# Side-chain replacements in a minibinder for a Flavobacterium DUF4468 protein

The target is a DUF4468 domain-containing protein from Flavobacterium, possibly just one domain of it.

Target sequence: MKHLFTLLLFTVFFNSFSQSTKFEFTKDGFTDFLVTEIPDLKATEIYTKTLNWIKENYNNPDEVIKMTIVNEKIRINGYSKSYTCANSMGVKVCSDANYIIEISFKDNKYKIDPIELSSLNPDNPTVKSNFDFNNTEIYFDKKGELKKFTKDFPKDVEFLFNGINESLKNYILGLNKDVENDW

The site combines strands, loops and short helical stretches, and a 90-residue minibinder meets it mainly with two helices.

Starting binder: MSQRRRRRQSRSRNERSLAQQLAFFFRQFQAAVSKAPHGSRRERREFIREFLPFMYDMYRDLRRNGNDRLAERLLREIREFEMRNLQPPR

A model of the two together, with the target as the first chain:
């Protein structure tokens, strides 16, 4: 009986420590942040590689970087074309994203935290529509099923931020170097 | 971590973001209806038949959550959409 209760507590404790490995948009909201393990790199190295990743993946790195705390944090204001599209009645309507991400560094890991997302119409870019990461009623019914008219948007938000994180992770781990050098 | 910061940044900002999100989707679907080819009359009617109940459900949700000004604004947009798209045939 004592071993059964000990095993139950241990199992519950492990489940409480699980971290998300991907951004997910569910009826309970959007994932707050991800922590990515980077073995054998110190915070200084991860920070430096992240600065280089920004320089290689953004057209105007000096304008994209809004704040730095050396070896600790970088805030990025980025832009993504046509991150979400609606198709209806043979008409495709796409919108662009303006987003703010904070990236924080510790030895052997980094944290990526989407702070802001706005949708804008490329034909009228002065009009922005802010996304509320905790608003799920537009996208999910009470059963947690996707609503028909907004069903693609949660996946598009997931794809946007998961794509950014995957790009950064692969850069820091050196997984793209052979492709870059083969030409 | 930032769950307290996001809550403190707060009901007023969240309500404004909700309004902007609803307006965003409403404009996307109005643009689709406006640009639909004339030969897609059946598809247009089916879209409107499904779209209106969705928008009225959002109206009721806003009322239920105490967002009365936003709900009334949305209702006016729905009414204008109905007038533009449900005109009687000649």
């Amino acid at each position: 009986m004592k071993h059964l209760f000990t095993l139950l507590l241990f199992t519950v404790f492990f489940n409480s420590f699980s971290q998300s490995t991907k951004f997910e948009f569910t009826k309970d909201g959007f994932t707050d942040f991800l922590v990515t393990e980077i073995p054998d790199l110190k915070a200084t190295e991860i920070y430096t590689k992240t600065l280089n990743w920004i320089k290689e993946n953004y057209n105007n790195p000096d304008e994209v970087i809004k704040m730095t705390i050396v070896n600790e944090k970088i805030r990025i204001n980025g832009y993504s074309k046509s991150y979400t599209c609606a198709n209806s009645m043979g008409v495709k309507v796409c919108s662009d994203a303006n987003y703010i991400i904070e990236i924080s560094f510790k030895d052997n890991k980094y944290k990526i935290d989407p702070i802001e997302l706005s949708s804008l119409n490329p034909d009228n870019p002065t009009v922005k529509s802010n996304f509320d990461f905790n608003n799920t009623e537009i996208y999910f019914d009470k059963k947690g099923e996707l609503k028909k008219f907004t069903k693609d948007f949660p996946k598009d938000v997931e794809f946007l931020f998961n794509g950014i994180n995957e790009s950064l992770k692969n850069y820091i781990l050196g997984l793209n170097k052979d492709v870059e050098n083969d030409w | 971590m930032s769950q307290r910061r996001r809550r403190r940044q707060s009901r007023s900002r969240n309500e404004r973001s909700l309004a902007q999100q609803l307006a965003f989707f409403f404009r996307q679907f109005q643009a689709a209806v406006s640009k639909a080819p004339h030969g897609s009359r059946r598809e247009r009617r089916e879209f409107i038949r499904e779209f209106l109940p969705f928008m009225y459900d959002m109206y009721r949700d806003l009322r239920r959550n105490g967002n009365d000004r936003l709900a009334e604004r949305l209702l006016r947009e729905i009414r204008e959409f109905e007038m533009r798209n449900l005109q009687p045939p000649r």

Binder helix 1 runs across the target's strands and reaches target Ile138 and Tyr139, while helix 2 lies against the loops bearing target Met89 and Phe149. All structures and binding changes here are computed predictions, not experimental observations.

Each mutant is made from the best design so far and compared with it. Residues belong to the binder unless labelled as the target's.

## Isoleucine in place of Met1, methionine in place of Pro37, tyrosine in place of Glu50

Met1 and Pro37 only graze the target. Glu50, in helix 2, forms a salt bridge with target Lys148 and rests on target Phe149. Predicted binding is greatly reduced, and the mutant cannot be placed reliably. Losing the charge pair may matter, as may losing proline's loop stiffness.

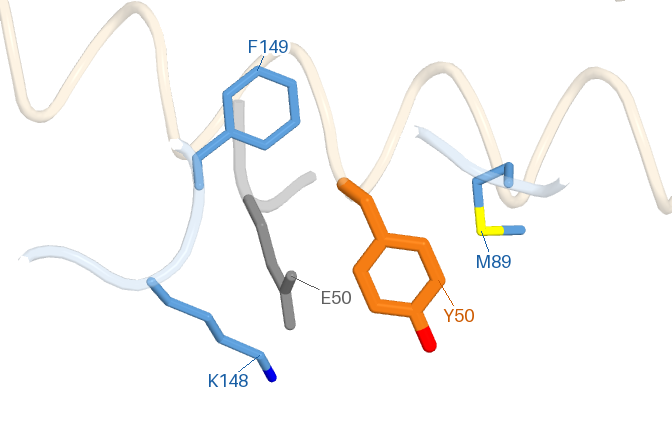
Tyrosine in place of Glu50 near target Lys148 and Phe149, with old side chains gray, new ones orange and target residues blue. The close-ups each come from a single predicted structure, whose polar contacts are dashed; a bond that most other predictions lack is treated as absent in the text.

## Glutamine in place of Phe24, isoleucine in place of Phe29

Both rings project from helix 1, Phe24 onto target Thr84, Ser95, Ser119 and Ser129, and Phe29 onto target Phe149. The mutant is a poorer predicted binder, with an uncertain position on the target. Neither new side chain offers a flat aromatic face, so packing probably suffers.

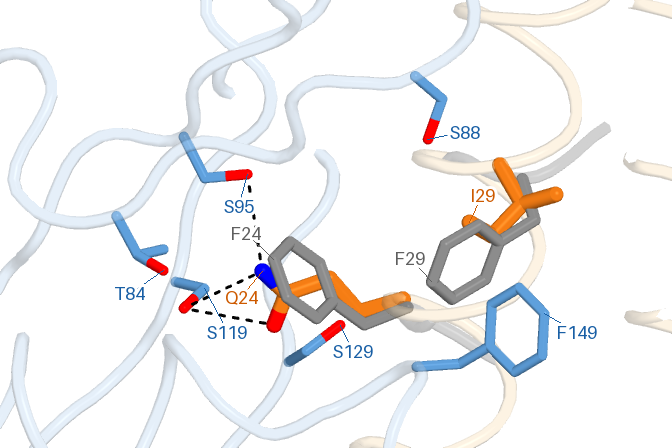
Glutamine in place of Phe24 and isoleucine in place of Phe29, with target Ser95, Ser119 and Phe149.

## Lysine in place of Ser17, isoleucine in place of Phe25, arginine in place of Glu50

In helix 1, Ser17 touches target Asp132, and Phe25 sits among target Ile138, Tyr139, Thr150 and Phe153. Glu50 pairs with target Lys148. Predicted affinity is far lower, and no dependable complex emerges. Isoleucine may underfill the largely hydrophobic pocket, and arginine could repel the lysine.

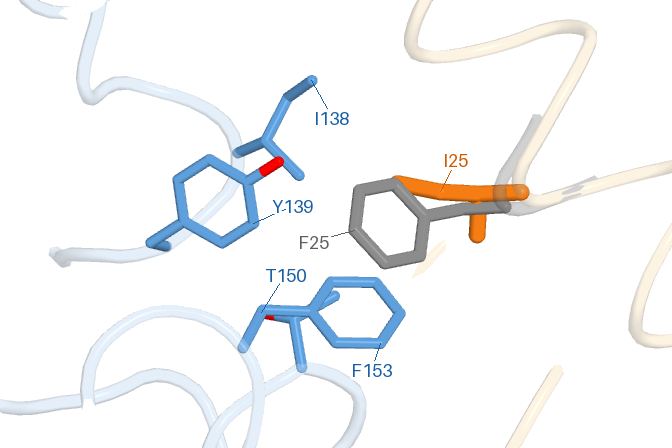
Isoleucine in place of Phe25 among target Ile138, Tyr139 and Phe153.

## Phenylalanine in place of Leu18, tyrosine in place of Phe54

Leu18 in helix 1 contacts target Ile138, and Phe54 in helix 2 contacts target Lys147 and Phe149. The pair is predicted to be helpful and becomes the best design so far. Phe18 spans target Asn135 and Ile138, while Tyr54 lies against target Lys148 and Phe149. Broader coverage by the new ring at 18 is a plausible reason, but either replacement could be responsible.

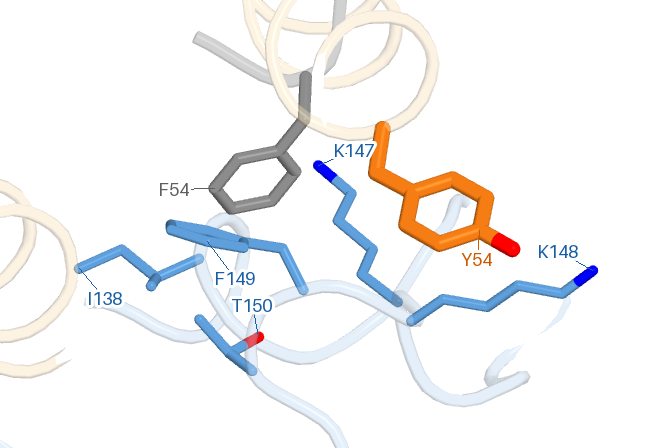
Tyrosine in place of Phe54 beside target Lys147, Lys148 and Phe149.

## Leucine in place of Gln21, valine in place of Phe25

Gln21, in helix 1, hydrogen-bonds to target Tyr139 and the backbone of target Asp132. Phe25 occupies the neighbouring pocket. The mutant scores far below the best design so far in predicted binding and has no trustworthy placement. Leucine cannot make those bonds, and valine probably leaves a cavity.

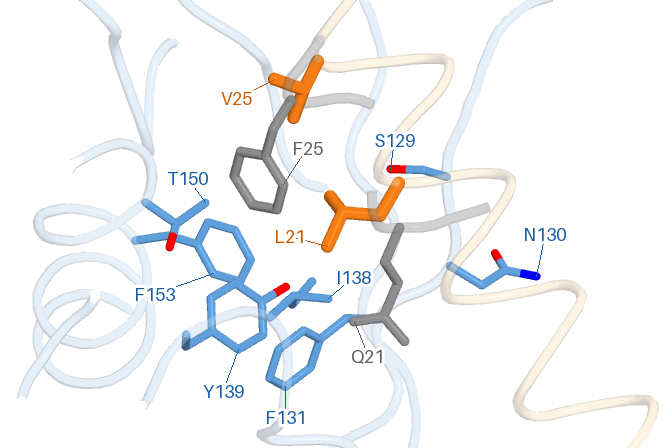
Leucine in place of Gln21 and valine in place of Phe25, near target Phe131, Tyr139 and Phe153.

## Glutamine in place of Phe24, glutamate in place of Arg27

Phe24 covers the target's serine-rich strands. One turn along, Arg27 touches target Val127 and bonds to the backbone of target Thr126. The replacements are predicted to be very harmful, leaving the binding geometry unresolved. Gln24 has now appeared in two poorer mutants, which casts suspicion on losing the ring.

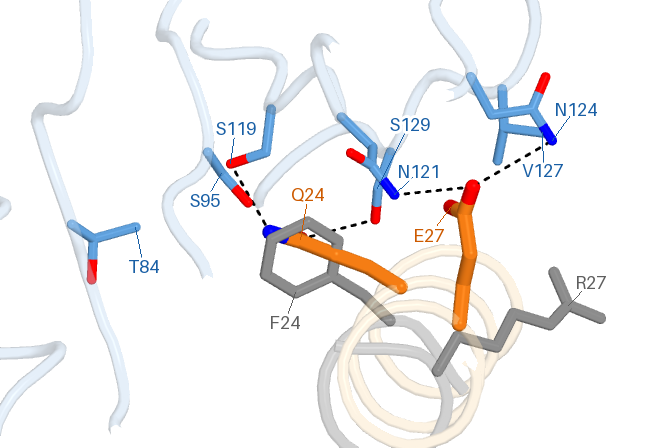
Glutamine in place of Phe24 and glutamate in place of Arg27, near target Ser95, Val127 and Ser129.

## Serine in place of Arg44, glutamate in place of Leu62

In helix 2, Arg44 lies against target Met89, and Leu62 brushes target Glu137. Predicted binding falls sharply, and the model finds no convincing arrangement. Serine may be too short to cover the methionine, and Glu62 would bring like charges together.

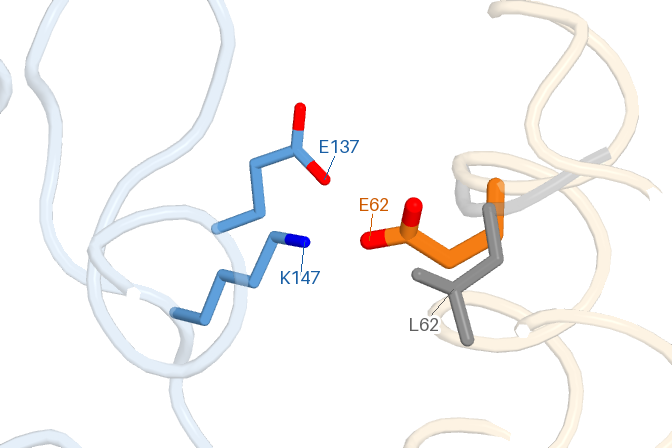
Glutamate in place of Leu62 near target Glu137 and Lys147, with the mutant laid onto the earlier design's pose.

## Leucine in place of Gln9, arginine in place of Lys35, lysine in place of Arg44

Loop residue Gln9 hydrogen-bonds to target Asp132. Lys35, ending helix 1, touches target Val91, and Arg44 touches target Met89. Predicted binding is essentially unchanged, and the mutant is set aside. Leu9 has no lasting contact, while Arg35 adds a salt bridge to target Asp123. Lys44 still reaches the methionine, suggesting that either long side chain serves there.

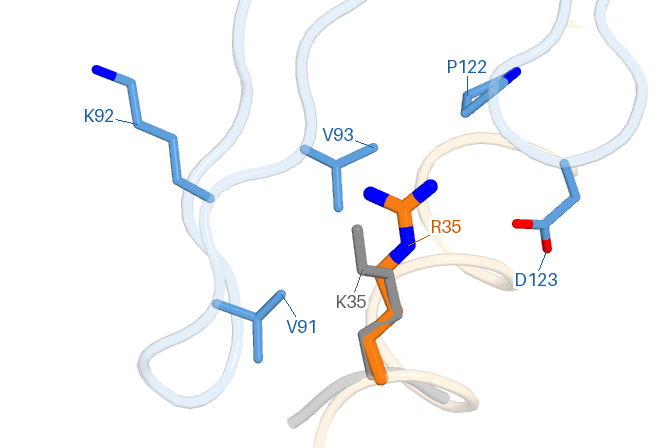
Arginine in place of Lys35 near target Val91 and Asp123.

## Lysine in place of Arg4, tyrosine in place of Leu22

Loop residue Arg4 only skims target Asp32, as Leu22 in helix 1 does target Ile138. Predicted affinity is lower. Lys4 makes no steady contact. Tyr22 presses on the isoleucine, but the binder shifts and Phe18 loses its own contact there, so the extra bulk may be crowding this spot.

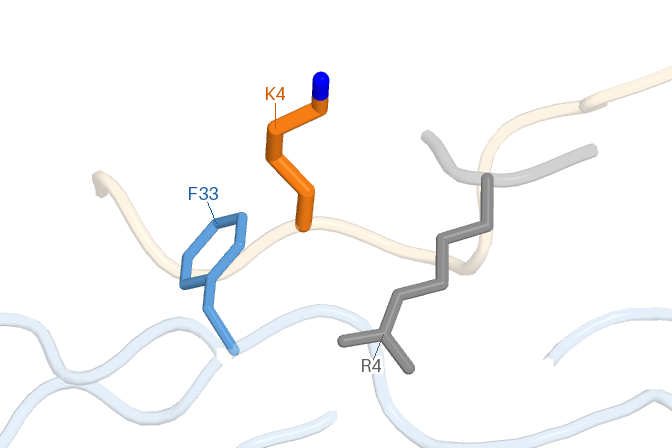
Lysine in place of Arg4 with target Phe33, the old binder laid onto the new pose.

## Methionine in place of Gln9, tyrosine in place of Phe24, tryptophan in place of Phe25

Gln9 bonds to target Asp132, Phe24 covers the strands, and Phe25 fills its pocket. The set is predicted to be harmless but no better, and is not kept. Met9 has no persistent contact. Tyr24 hydrogen-bonds to target Ser95 and Trp25 to target Tyr139, though each touches fewer neighbours. Both positions apparently tolerate another aromatic ring.

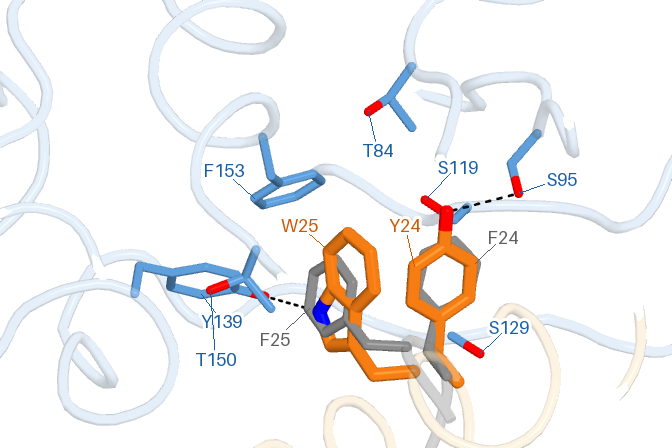
Tyrosine in place of Phe24 and tryptophan in place of Phe25, with target Ser95, Tyr139 and Phe153.

## Aspartate in place of Ser17, glutamate in place of Asn65

Ser17 now hydrogen-bonds to target Asn135, and Asn65 in helix 2 hardly reaches target Glu137. The result is a poorer predicted binder. Glu65 gains a salt bridge to target Lys147, but Asp17 sits against target Asp132, and that repulsion may outweigh the gain.

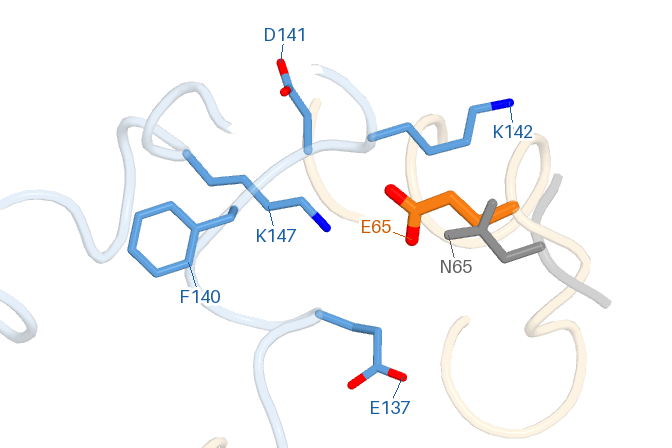
Glutamate in place of Asn65 near target Glu137, Lys142 and Lys147.

## Leucine in place of Gln20, serine in place of Phe29

In helix 1, Gln20 rests on target Ser129 and Phe29 on target Phe149. Predicted binding is reduced. Leu20 makes only glancing contact with its partner. Ser29 still touches the target's ring, but probably buries much less of it.

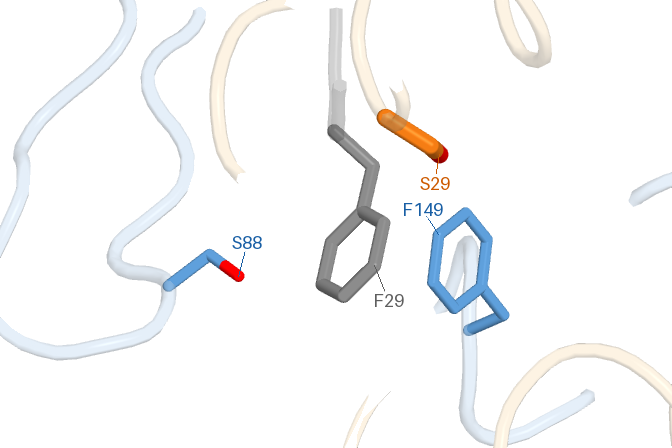
Serine in place of Phe29 near target Ser88 and Phe149.

## Methionine in place of Gln20 and of Leu22

Gln20 contacts target Ser129, and Leu22 grazes target Ile138. Predicted affinity stays about level, so neither replacement is retained. Met20 extends to target Asn130 and Met22 settles on the isoleucine, but Phe24 and Phe25 lose some packing, perhaps cancelling the benefit.

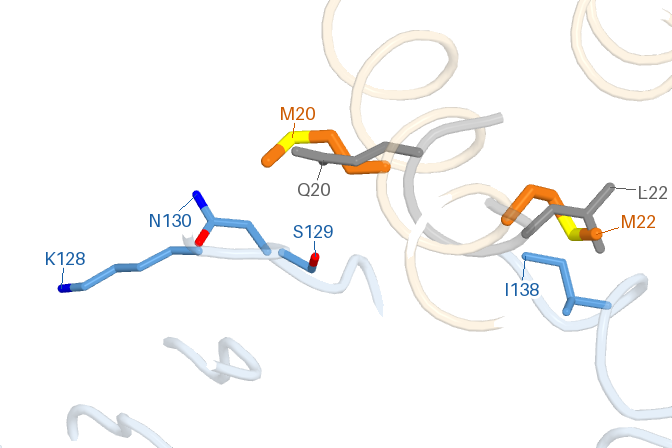
Methionine in place of Gln20 and Leu22, near target Ser129, Asn130 and Ile138.

## Serine in place of Ala31, tryptophan in place of Phe47

Ala31 in helix 1 lightly touches target Val93 and Asn124. Phe47 in helix 2 covers target Ser88 and Met89. The replacements are predicted to be harmless, without a gain to carry forward. Ser31 meets the valine and Trp47 keeps the same partners, so the larger ring seems to add little.

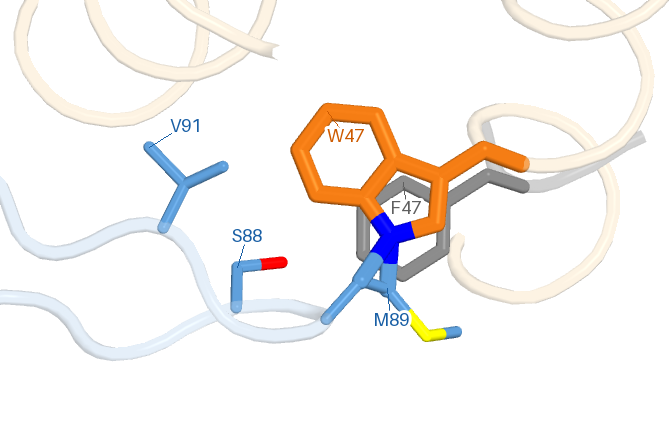
Tryptophan in place of Phe47 beside target Ser88 and Met89.

## Valine in place of Arg4, tryptophan in place of Phe51

Arg4 scarcely contacts target Asp32, while Phe51 in helix 2 lies on target Phe149. Predicted binding is improved, making this the best design so far. Val4 has no stable contact, whereas Trp51 covers target Lys148 as well as Phe149. The wider ring is the likelier cause, although it is not tested alone.

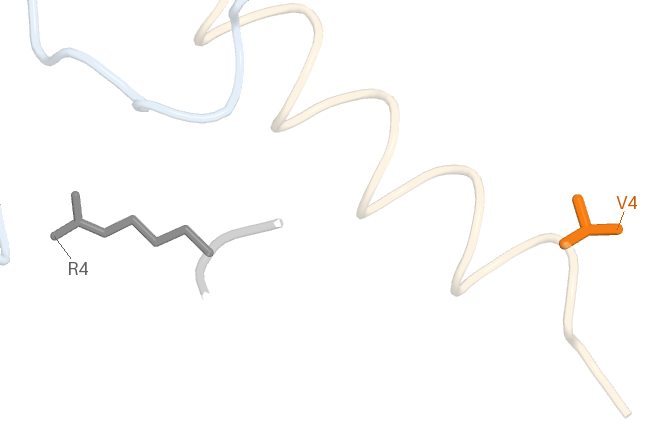
Valine in place of Arg4, the old binder laid onto the new pose, with no target residue close enough to draw.

## Tryptophan in place of Gln20, tyrosine in place of Arg27

Gln20 lies on target Ser129, and Arg27 contacts target Thr126 and Val127. This mutant is a much poorer predicted binder. Trp20 moves to target Asn130, and Tyr27 bonds to target Asn124. Meanwhile Gln21 loses its bond to target Asp132, and Phe24 and Phe25 leave target Phe131, suggesting that the added bulk unseats helix 1.

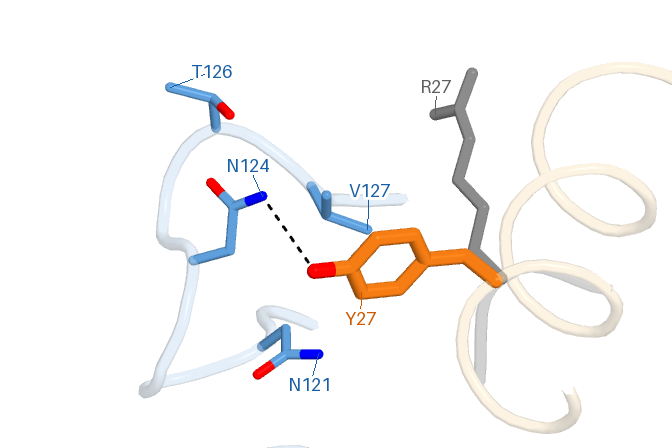
Tyrosine in place of Arg27 among target Asn121, Asn124, Thr126 and Val127.

## Methionine in place of Phe25, isoleucine in place of Ala31, glutamine in place of Asp61

Phe25 fills its pocket, Ala31 now sits against target Val93, and Asp61 in helix 2 forms a salt bridge with target Lys147. Predicted affinity is much lower, with no credible bound structure. The lost ring, crowding by isoleucine and the lost charge could each contribute.

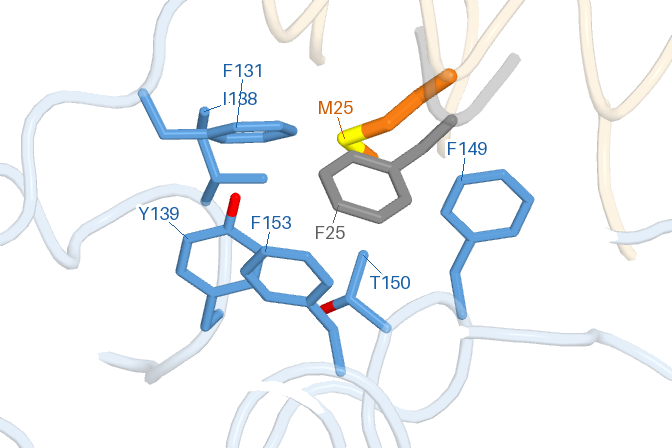
Methionine in place of Phe25 among target Phe131, Tyr139 and Phe153.

## Arginine in place of Asn14, glutamate in place of Gln20 and of Arg27

Early in helix 1, Asn14 just reaches target Asn135. Gln20 touches target Ser129, and Arg27 target Thr126 and Val127. In predicted binding the mutant scores above the best design so far and succeeds it. Arg14 hydrogen-bonds to target Asn134 and Asn135 and forms a salt bridge with target Glu137. Glu20 bonds to the backbone of target Asn130, and Glu27 to target Asn121. This polar network probably accounts for the gain. Since Glu27 is acceptable here, Gln24 looks the likelier liability in their earlier pairing.

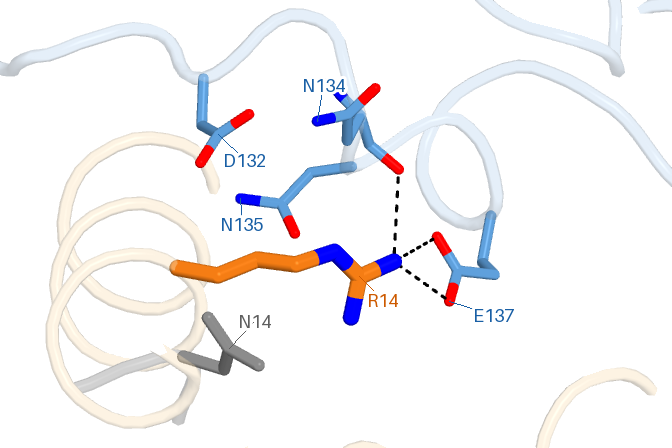
Arginine in place of Asn14 near target Asn134, Asn135 and Glu137.

## The resulting design

The best design overall carries Val4, Arg14, Phe18, Glu20, Glu27, Trp51 and Tyr54. Its predicted binding is far better than the starting binder's, and its interface is modelled with confidence.

Final binder: MSQVRRRRQSRSRRERSFAEQLAFFFEQFQAAVSKAPHGSRRERREFIREWLPYMYDMYRDLRRNGNDRLAERLLREIREFEMRNLQPPR

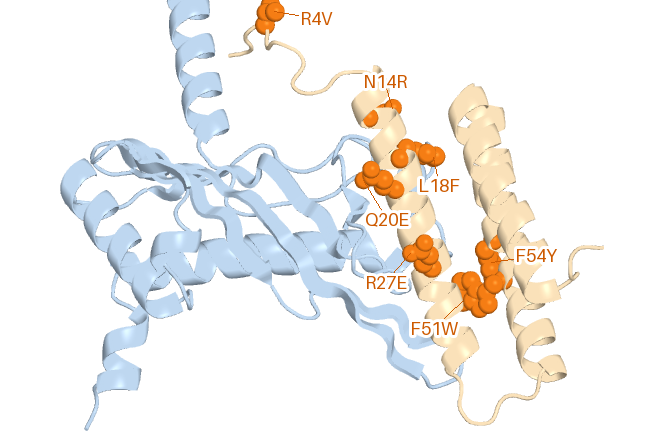
The whole final complex, with the target pale blue, the binder pale orange and side chains that differ from the start as orange spheres.

## What this target asks of a binder

The predictions favor an aromatic core: Phe24 over the target's strands, Phe25 in the pocket beside target Tyr139, Phe18 on target Ile138, and Phe29, Trp51 and Tyr54 around target Lys148 and Phe149. Target Met89 is suited by a ring at 47 and a long side chain at 44.

Around that core, they favor matched polar groups: Gln21 bonding to target Tyr139, Arg14 facing target Glu137, Asp61 facing target Lys147, and hydrogen-bonding glutamates at 20 and 27.

They disfavor non-aromatic residues at 24, 25 and 29, large rings at 20, 22 and 27, acids at 17 and 62 beside the target's own acids, and loss of Glu50. Because every mutant combines replacements, these preferences for single positions remain inferences.